# A minibinder against an Asgard 2'-deoxynucleoside 5'-phosphate N-hydrolase 1

The binder covers a patch of helices, a short strand and neighbouring loops on 2'-deoxynucleoside 5'-phosphate N-hydrolase 1 from the Asgard group. This surface mixes aromatic and aliphatic side chains with charged ones.

Target sequence: MIKREKNVYIACSMIKATQLDFSLLDILVKFAESQGYNPFVPGKMEDATSKEVFERDMNWLQQSARIIADVNEPSHGVGMEIMYALQNDMPVICLLNEKNRPLSRMVEGSPNTVVLMYHSKAEIEEKLNKFNLDKTKILFCSNCDNKTIHLDNYCLKC

Starting binder, 70 residues: SLVEEVIAAAEEEDISYKALVYYLMSQYPPDEEILEKAEEILEEIDDAEGDEEENEELLREFFEFLEERR

Predicted structure:
Amino acid sequence: MIKREKNVYIACSMIKATQLDFSLLDILVKFAESQGYNPFVPGKMEDATSKEVFERDMNWLQQSARIIADVNEPSHGVGMEIMYALQNDMPVICLLNEKNRPLSRMVEGSPNTVVLMYHSKAEIEEKLNKFNLDKTKILFCSNCDNKTIHLDNYCLKC
Amino acid sequence: SLVEEVIAAAEEEDISYKALVYYLMSQYPPDEEILEKAEEILEEIDDAEGDEEENEELLREFFEFLEERR
């Protein structure tokens, strides 16, 4: 059964039919499934209005408990989705190719984000496989005096 | 069409059919009937155990379901 607590939203800076990276999609879907999660990948519908796209994406966010974000290109939409996640205690795993540094300090500095840097798609799989989505949570950290992203009860921000 | 582009991508790049179900579903606003149908299709893909012809038929069935609700 598809349930919010087992849904992960894939935030991508730009997805077009001619530019969709199916190999990255396949990597993320296999990872999510290996952990018992359902990944949602809202894209751009060429004949949809901006209002329809916004409402669709927000509806999928509301059906999700966490985000995996491709932050290789700056995107206002991805930034808005990460802020929504912050306000709703949703952990965010950001994927960044090192060649695309620097990342926005607003994204990197947010207490709900962790950045996985990589050089190749094989490295993405390796780094993602070190994560357990069930154990990746927003918890209070007394050292940070704030809610932050944790892996297996270890704060990832301090 | 979107389903034909998706099937072509699956054949060319060896993309899993379940990934394509999630992609197709995500292009529409969520609702309970879509989610229930997607669960059925995903289970049938598991049961097909990699049969390409059966999986393509399942993707087309799902796409037709999605388009009826558009």

All structures and binding changes here are computed, and none is measured in the lab. Each design makes one replacement in the baseline, the best binder so far.

## 1. P30→E

Binder P30, in the loop after helix 2, rests against target N59, W60 and Q63. With P30→E, the design is predicted to underperform the baseline by a wide margin. No reliable bound arrangement emerges. Proline probably both stiffens the loop and covers part of the tryptophan, jobs that a flexible, charged glutamate does poorly.

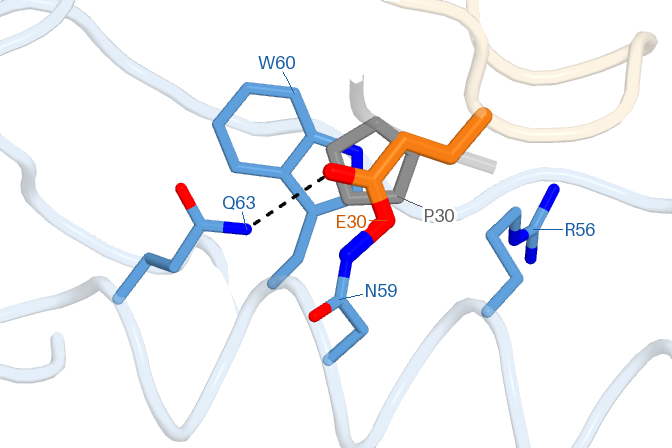
P30→E beside target R56, N59, W60 and Q63, with the old side chain gray, the new one orange and target residues blue. Dashes in these pictures mark polar contacts in a single prediction; the text counts only contacts that most of the models share.

## 2. E5→I

Binder E5, in helix 1, has no consistent contact with the target. After E5→I, the modelled interaction is essentially undisturbed. The isoleucine only grazes target A17 and T18, probably burying too little surface to matter. The baseline keeps E5.

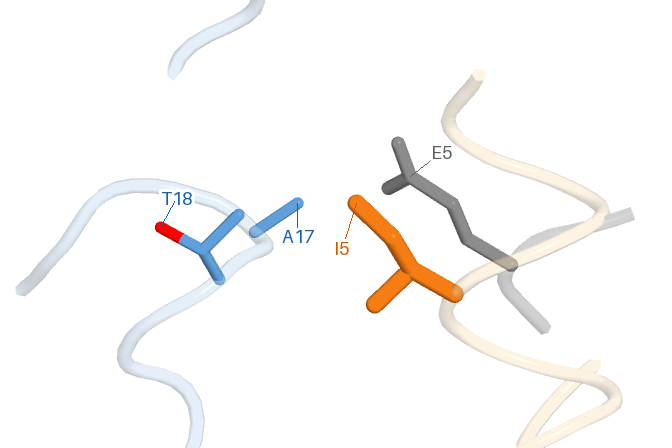
E5→I with target A17 and T18.

## 3. E13→M

Binder E13, in the loop after helix 1, brushes target F22 and S23. With E13→M, predicted binding is about the same. Methionine settles against F22, a suitable partner for a nonpolar chain, but the extra contact seems to add little. The replacement is not kept.

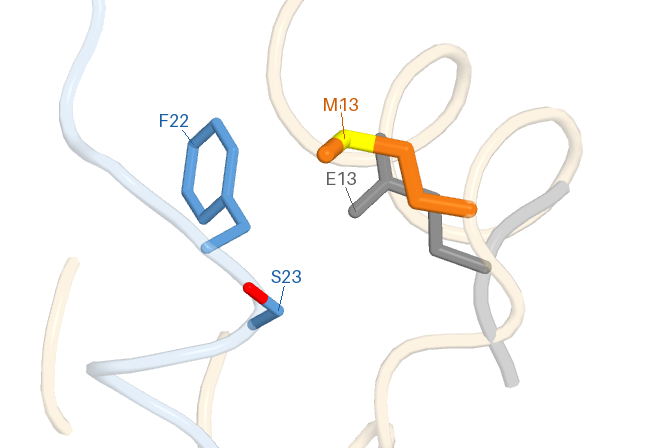
E13→M with target F22 and S23.

## 4. L35→I

Binder L35, in helix 3, leans on target W60. The L35→I design roughly matches the baseline in predicted binding. Isoleucine holds the W60 contact and also meets target I2, suggesting that either aliphatic shape serves here. L35 stays.

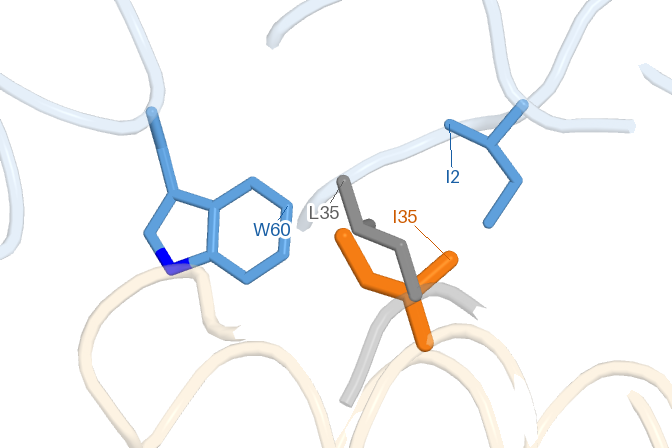
L35→I with target I2 and W60.

## 5. S26→G

Binder S26, in helix 2, lies against target V41 and P42. It hydrogen-bonds to the V41 backbone and, through its own backbone, to W60. S26→G leaves the predicted interaction about as strong as before.

Glycine gives up those contacts but forms a backbone-to-backbone hydrogen bond with target G43. Binder Y22 trades its hydrogen bond to target N38 for one to E33, and binder Q27 trades the target's V41 backbone for that of K44. These shifts may offset the missing hydroxyl. The baseline keeps serine.

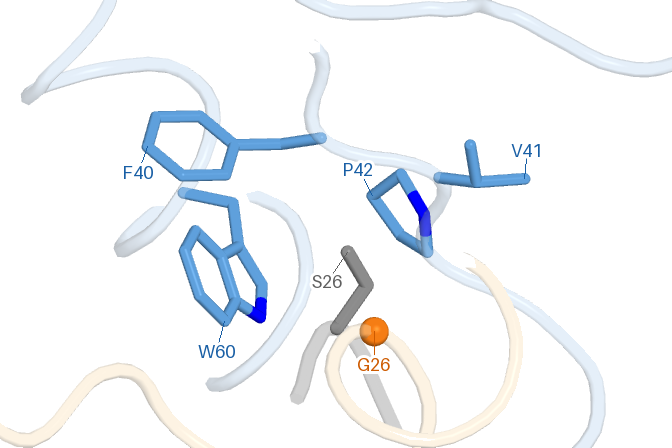
S26→G with target F40, V41, P42 and W60.

## 6. E13→Y

Binder E13, with its light touch on target F22 and S23, now becomes tyrosine. Predicted binding is essentially unaffected by E13→Y. The ring lies against F22, yet gains no more than methionine does, so this position is probably peripheral. E13 remains.

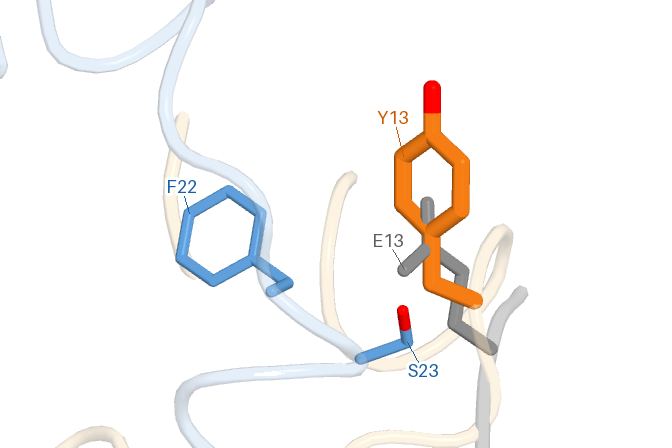
E13→Y with target F22 and S23.

## 7. I45→V

Binder I45, in helix 3, makes no lasting contact with the target. The I45→V design outperforms the baseline in predicted binding and takes its place. Valine makes no such contact either, so the interface does not explain the gain. A change in the binder's own packing is one possibility.

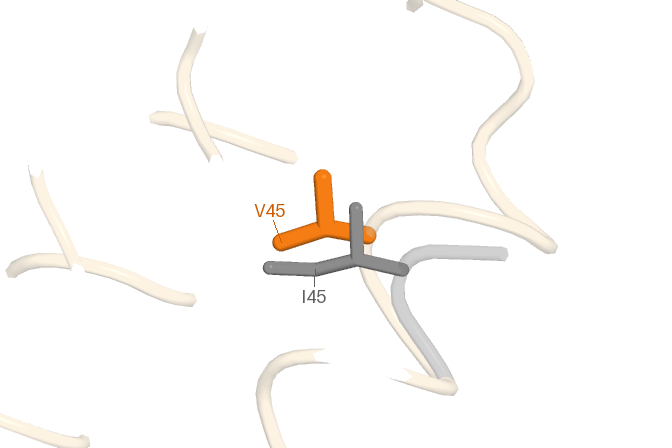
I45→V, with no target residue close enough to be drawn.

## 8. R70→V

Binder R70, the last residue, forms a salt bridge with target D47. R70→V undermines the modelled interaction and is dropped. Valine is short and uncharged and finds no regular partner, so the lost charge pair is the likely cause.

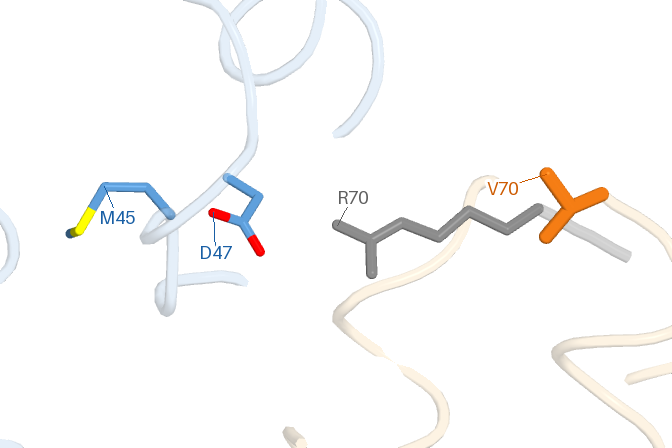
R70→V with target M45 and D47.

## 9. Y22→L

Binder Y22, in helix 2, sits among target V29, E33, N38 and P39 and hydrogen-bonds to N38. With Y22→L, predicted binding suffers severely, and the binder cannot be placed with confidence. Leucine lacks both the broad ring and the hydroxyl, which probably suit this partly polar site, though their separate contributions are unknown. Y22 stays.

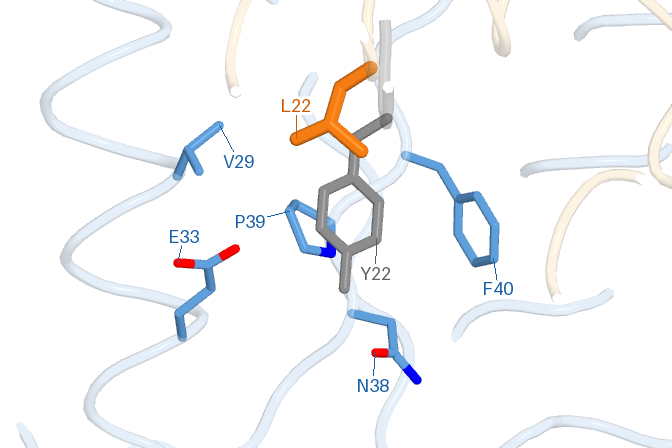
Y22→L with target V29, E33, N38, P39 and F40.

## 10. K18→R

Binder K18, in helix 2, lies against target E33 and forms a salt bridge with it. The K18→R design is predicted to outperform the baseline and is carried forward.

Arginine preserves both contacts, and its flat guanidinium group may engage the carboxylate better than lysine's amine. Binder Y22 also gains a hydrogen bond to E33, while binder Y23 and L35 lose contact with target V41 and I2, respectively. The Y22 bond also appears in designs 2 and 5 without a net gain, so it is unlikely to be the whole explanation.

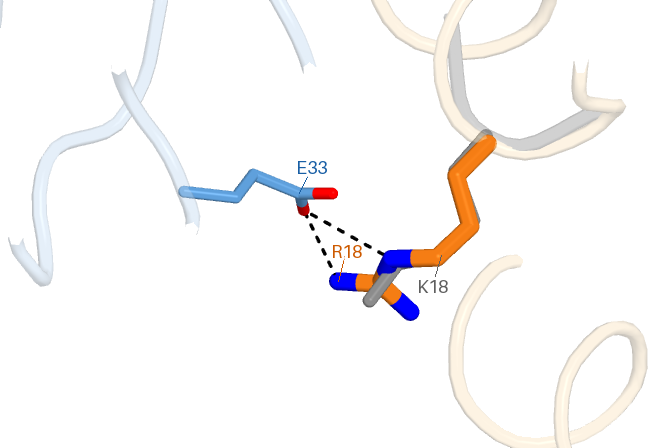
K18→R with target E33.

## 11. L35→R

Binder L35, resting on target W60, now becomes arginine. L35→R weakens the predicted interaction and is not kept. The new side chain only skims target I2, N7, N38, F40 and W60. Elsewhere, binder Y22 loses its hydrogen bond to N38, and binder Y23 regains contact with target V41. Since isoleucine is tolerated, this largely nonpolar spot seems to prefer a compact hydrophobe to a long, charged chain.

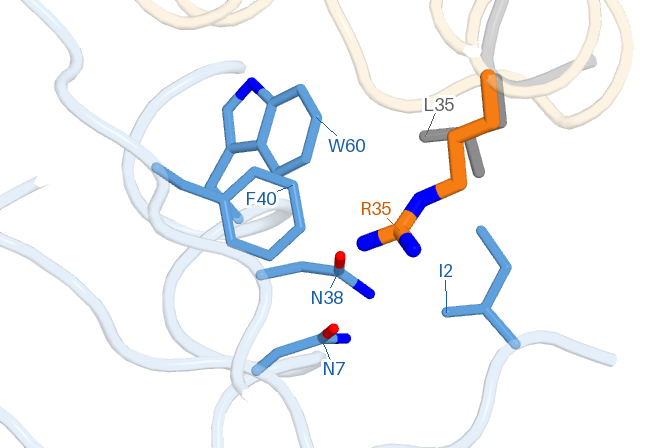
L35→R with target I2, N7, N38, F40 and W60.

## 12. P29→M

Binder P29, in the loop after helix 2, only just reaches target R56 and W60. With P29→M, predicted binding improves, and this design becomes the baseline. Methionine lies along target E55, R56 and N59. These polar side chains have carbon stems that a long, flexible hydrophobe can cover, which probably accounts for the gain.

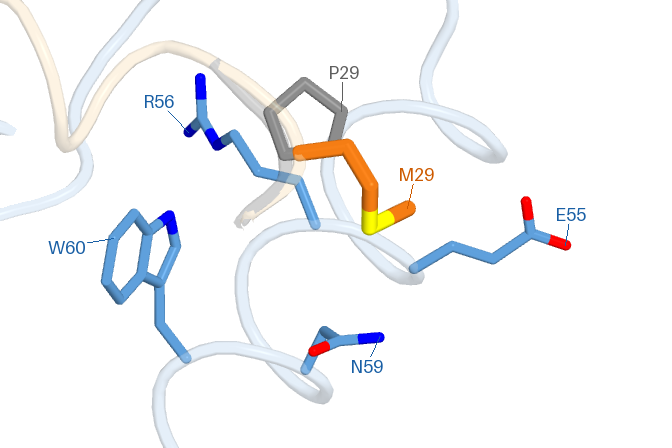
P29→M with target E55, R56, N59 and W60.

## 13. L20→Q

Binder L20, in helix 2, presses against target F22. The L20→Q design falls far below the baseline in predicted binding and is set aside. It yields no dependable complex. A polar amide is probably costly to bury beside the phenyl ring, and it may also disturb the binder's own packing.

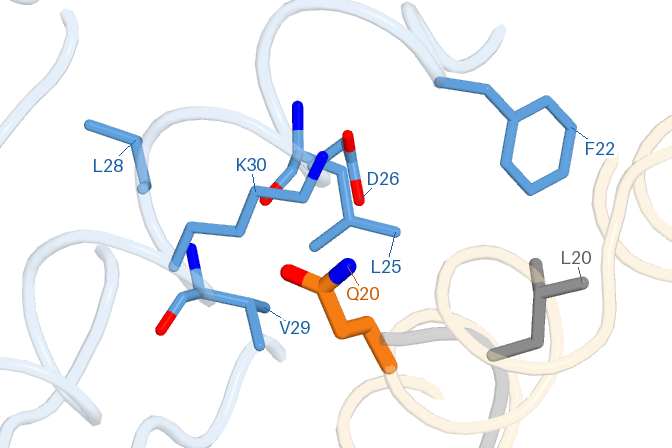
L20→Q laid onto the earlier design's pose, with target F22, L25, D26, L28, V29 and K30.

## 14. S26→Q

In the current baseline, binder S26 nestles against target F40, V41 and P42, with its hydrogen bonds to the V41 backbone and W60 intact. S26→Q badly undermines the modelled interaction and is dropped. No convincing binding position is found. Because glycine is tolerated, glutamine's bulk is a likelier problem than the loss of the hydroxyl.

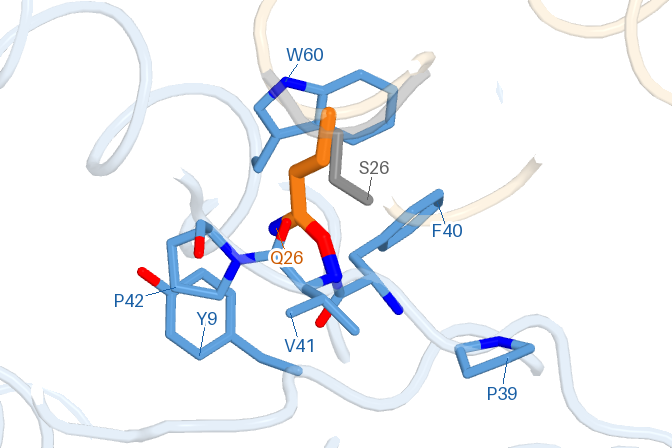
S26→Q with target Y9, P39, F40, V41, P42 and W60.

## 15. I15→V

Binder I15, in the loop before helix 2, touches target F22 and D26. Predicted binding improves with I15→V, which enters the baseline. Valine keeps both contacts with one carbon fewer and may simply fit more easily. The only new neighbouring pair is binder D14 and target D26, whose like charges should repel, so the contacts offer no clear reason for the gain.

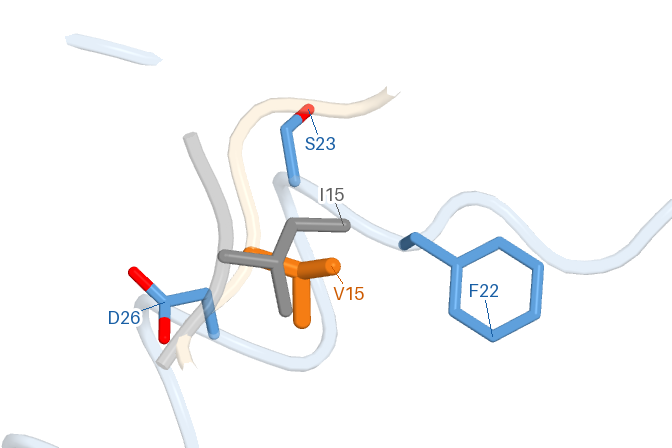
I15→V with target F22, S23 and D26.

## 16. S26→N

Binder S26, still against target F40, V41 and P42 and hydrogen-bonded to V41 and W60, now becomes asparagine. The S26→N design is predicted to underperform the baseline heavily and is not kept.

Asparagine retains both hydrogen bonds and lies against target F40, V41 and W60. However, binder Y22 loses its packing and hydrogen bond with target N38, and binder Q27 leaves target P42. The larger side chain probably nudges helix 2 out of place. Taken with glycine and glutamine, this suggests a tight limit on size.

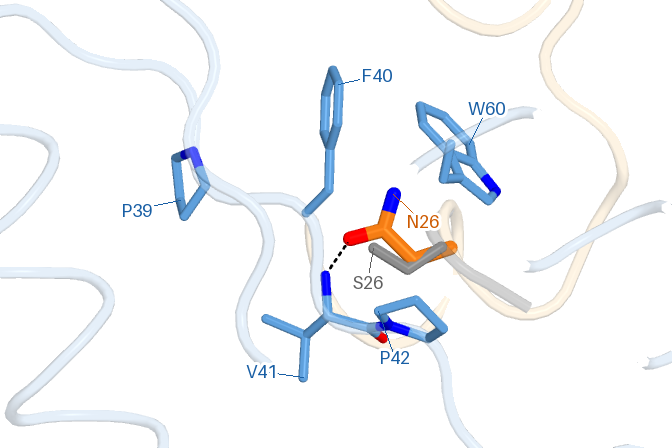
S26→N with target P39, F40, V41, P42 and W60.

## The resulting binder

The best design overall comes from design 15 and combines I15→V, K18→R, P29→M and I45→V. Its predicted binding is far better than that of the starting binder, and its interface is modelled with confidence.

Final sequence: SLVEEVIAAAEEEDVSYRALVYYLMSQYMPDEEILEKAEEILEEVDDAEGDEEENEELLREFFEFLEERR

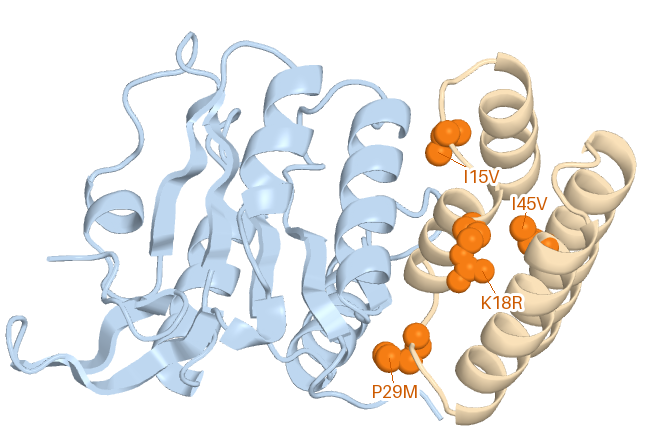
The whole final complex, with the target pale blue, the binder pale orange and side chains that differ from the start as orange spheres.

## What this target wants from a binder

The predictions favor an interface carried by helix 2 and its adjoining loops. Binder position 20 needs a hydrophobe against target F22, and position 22 favors tyrosine, whose ring and hydroxyl meet target V29, E33, N38 and P39. Position 26 should stay very small, as serine or glycine, beside target F40 to P42.

Around target W60, the predictions favor proline at binder position 30 and leucine or isoleucine at 35, with methionine at 29 reaching target E55, R56 and N59. Arginines at binder positions 18 and 70 suit target E33 and D47. Valine is preferred to isoleucine at binder positions 15 and 45, for reasons that remain unclear.

The replacements to avoid, on these predictions, are a polar amide at binder position 20, leucine at 22, anything larger than serine at 26, the tested charges at 30 and 35, and loss of the positive charge at 70. Extra nonpolar surface at 5 or 13 brings no evident benefit.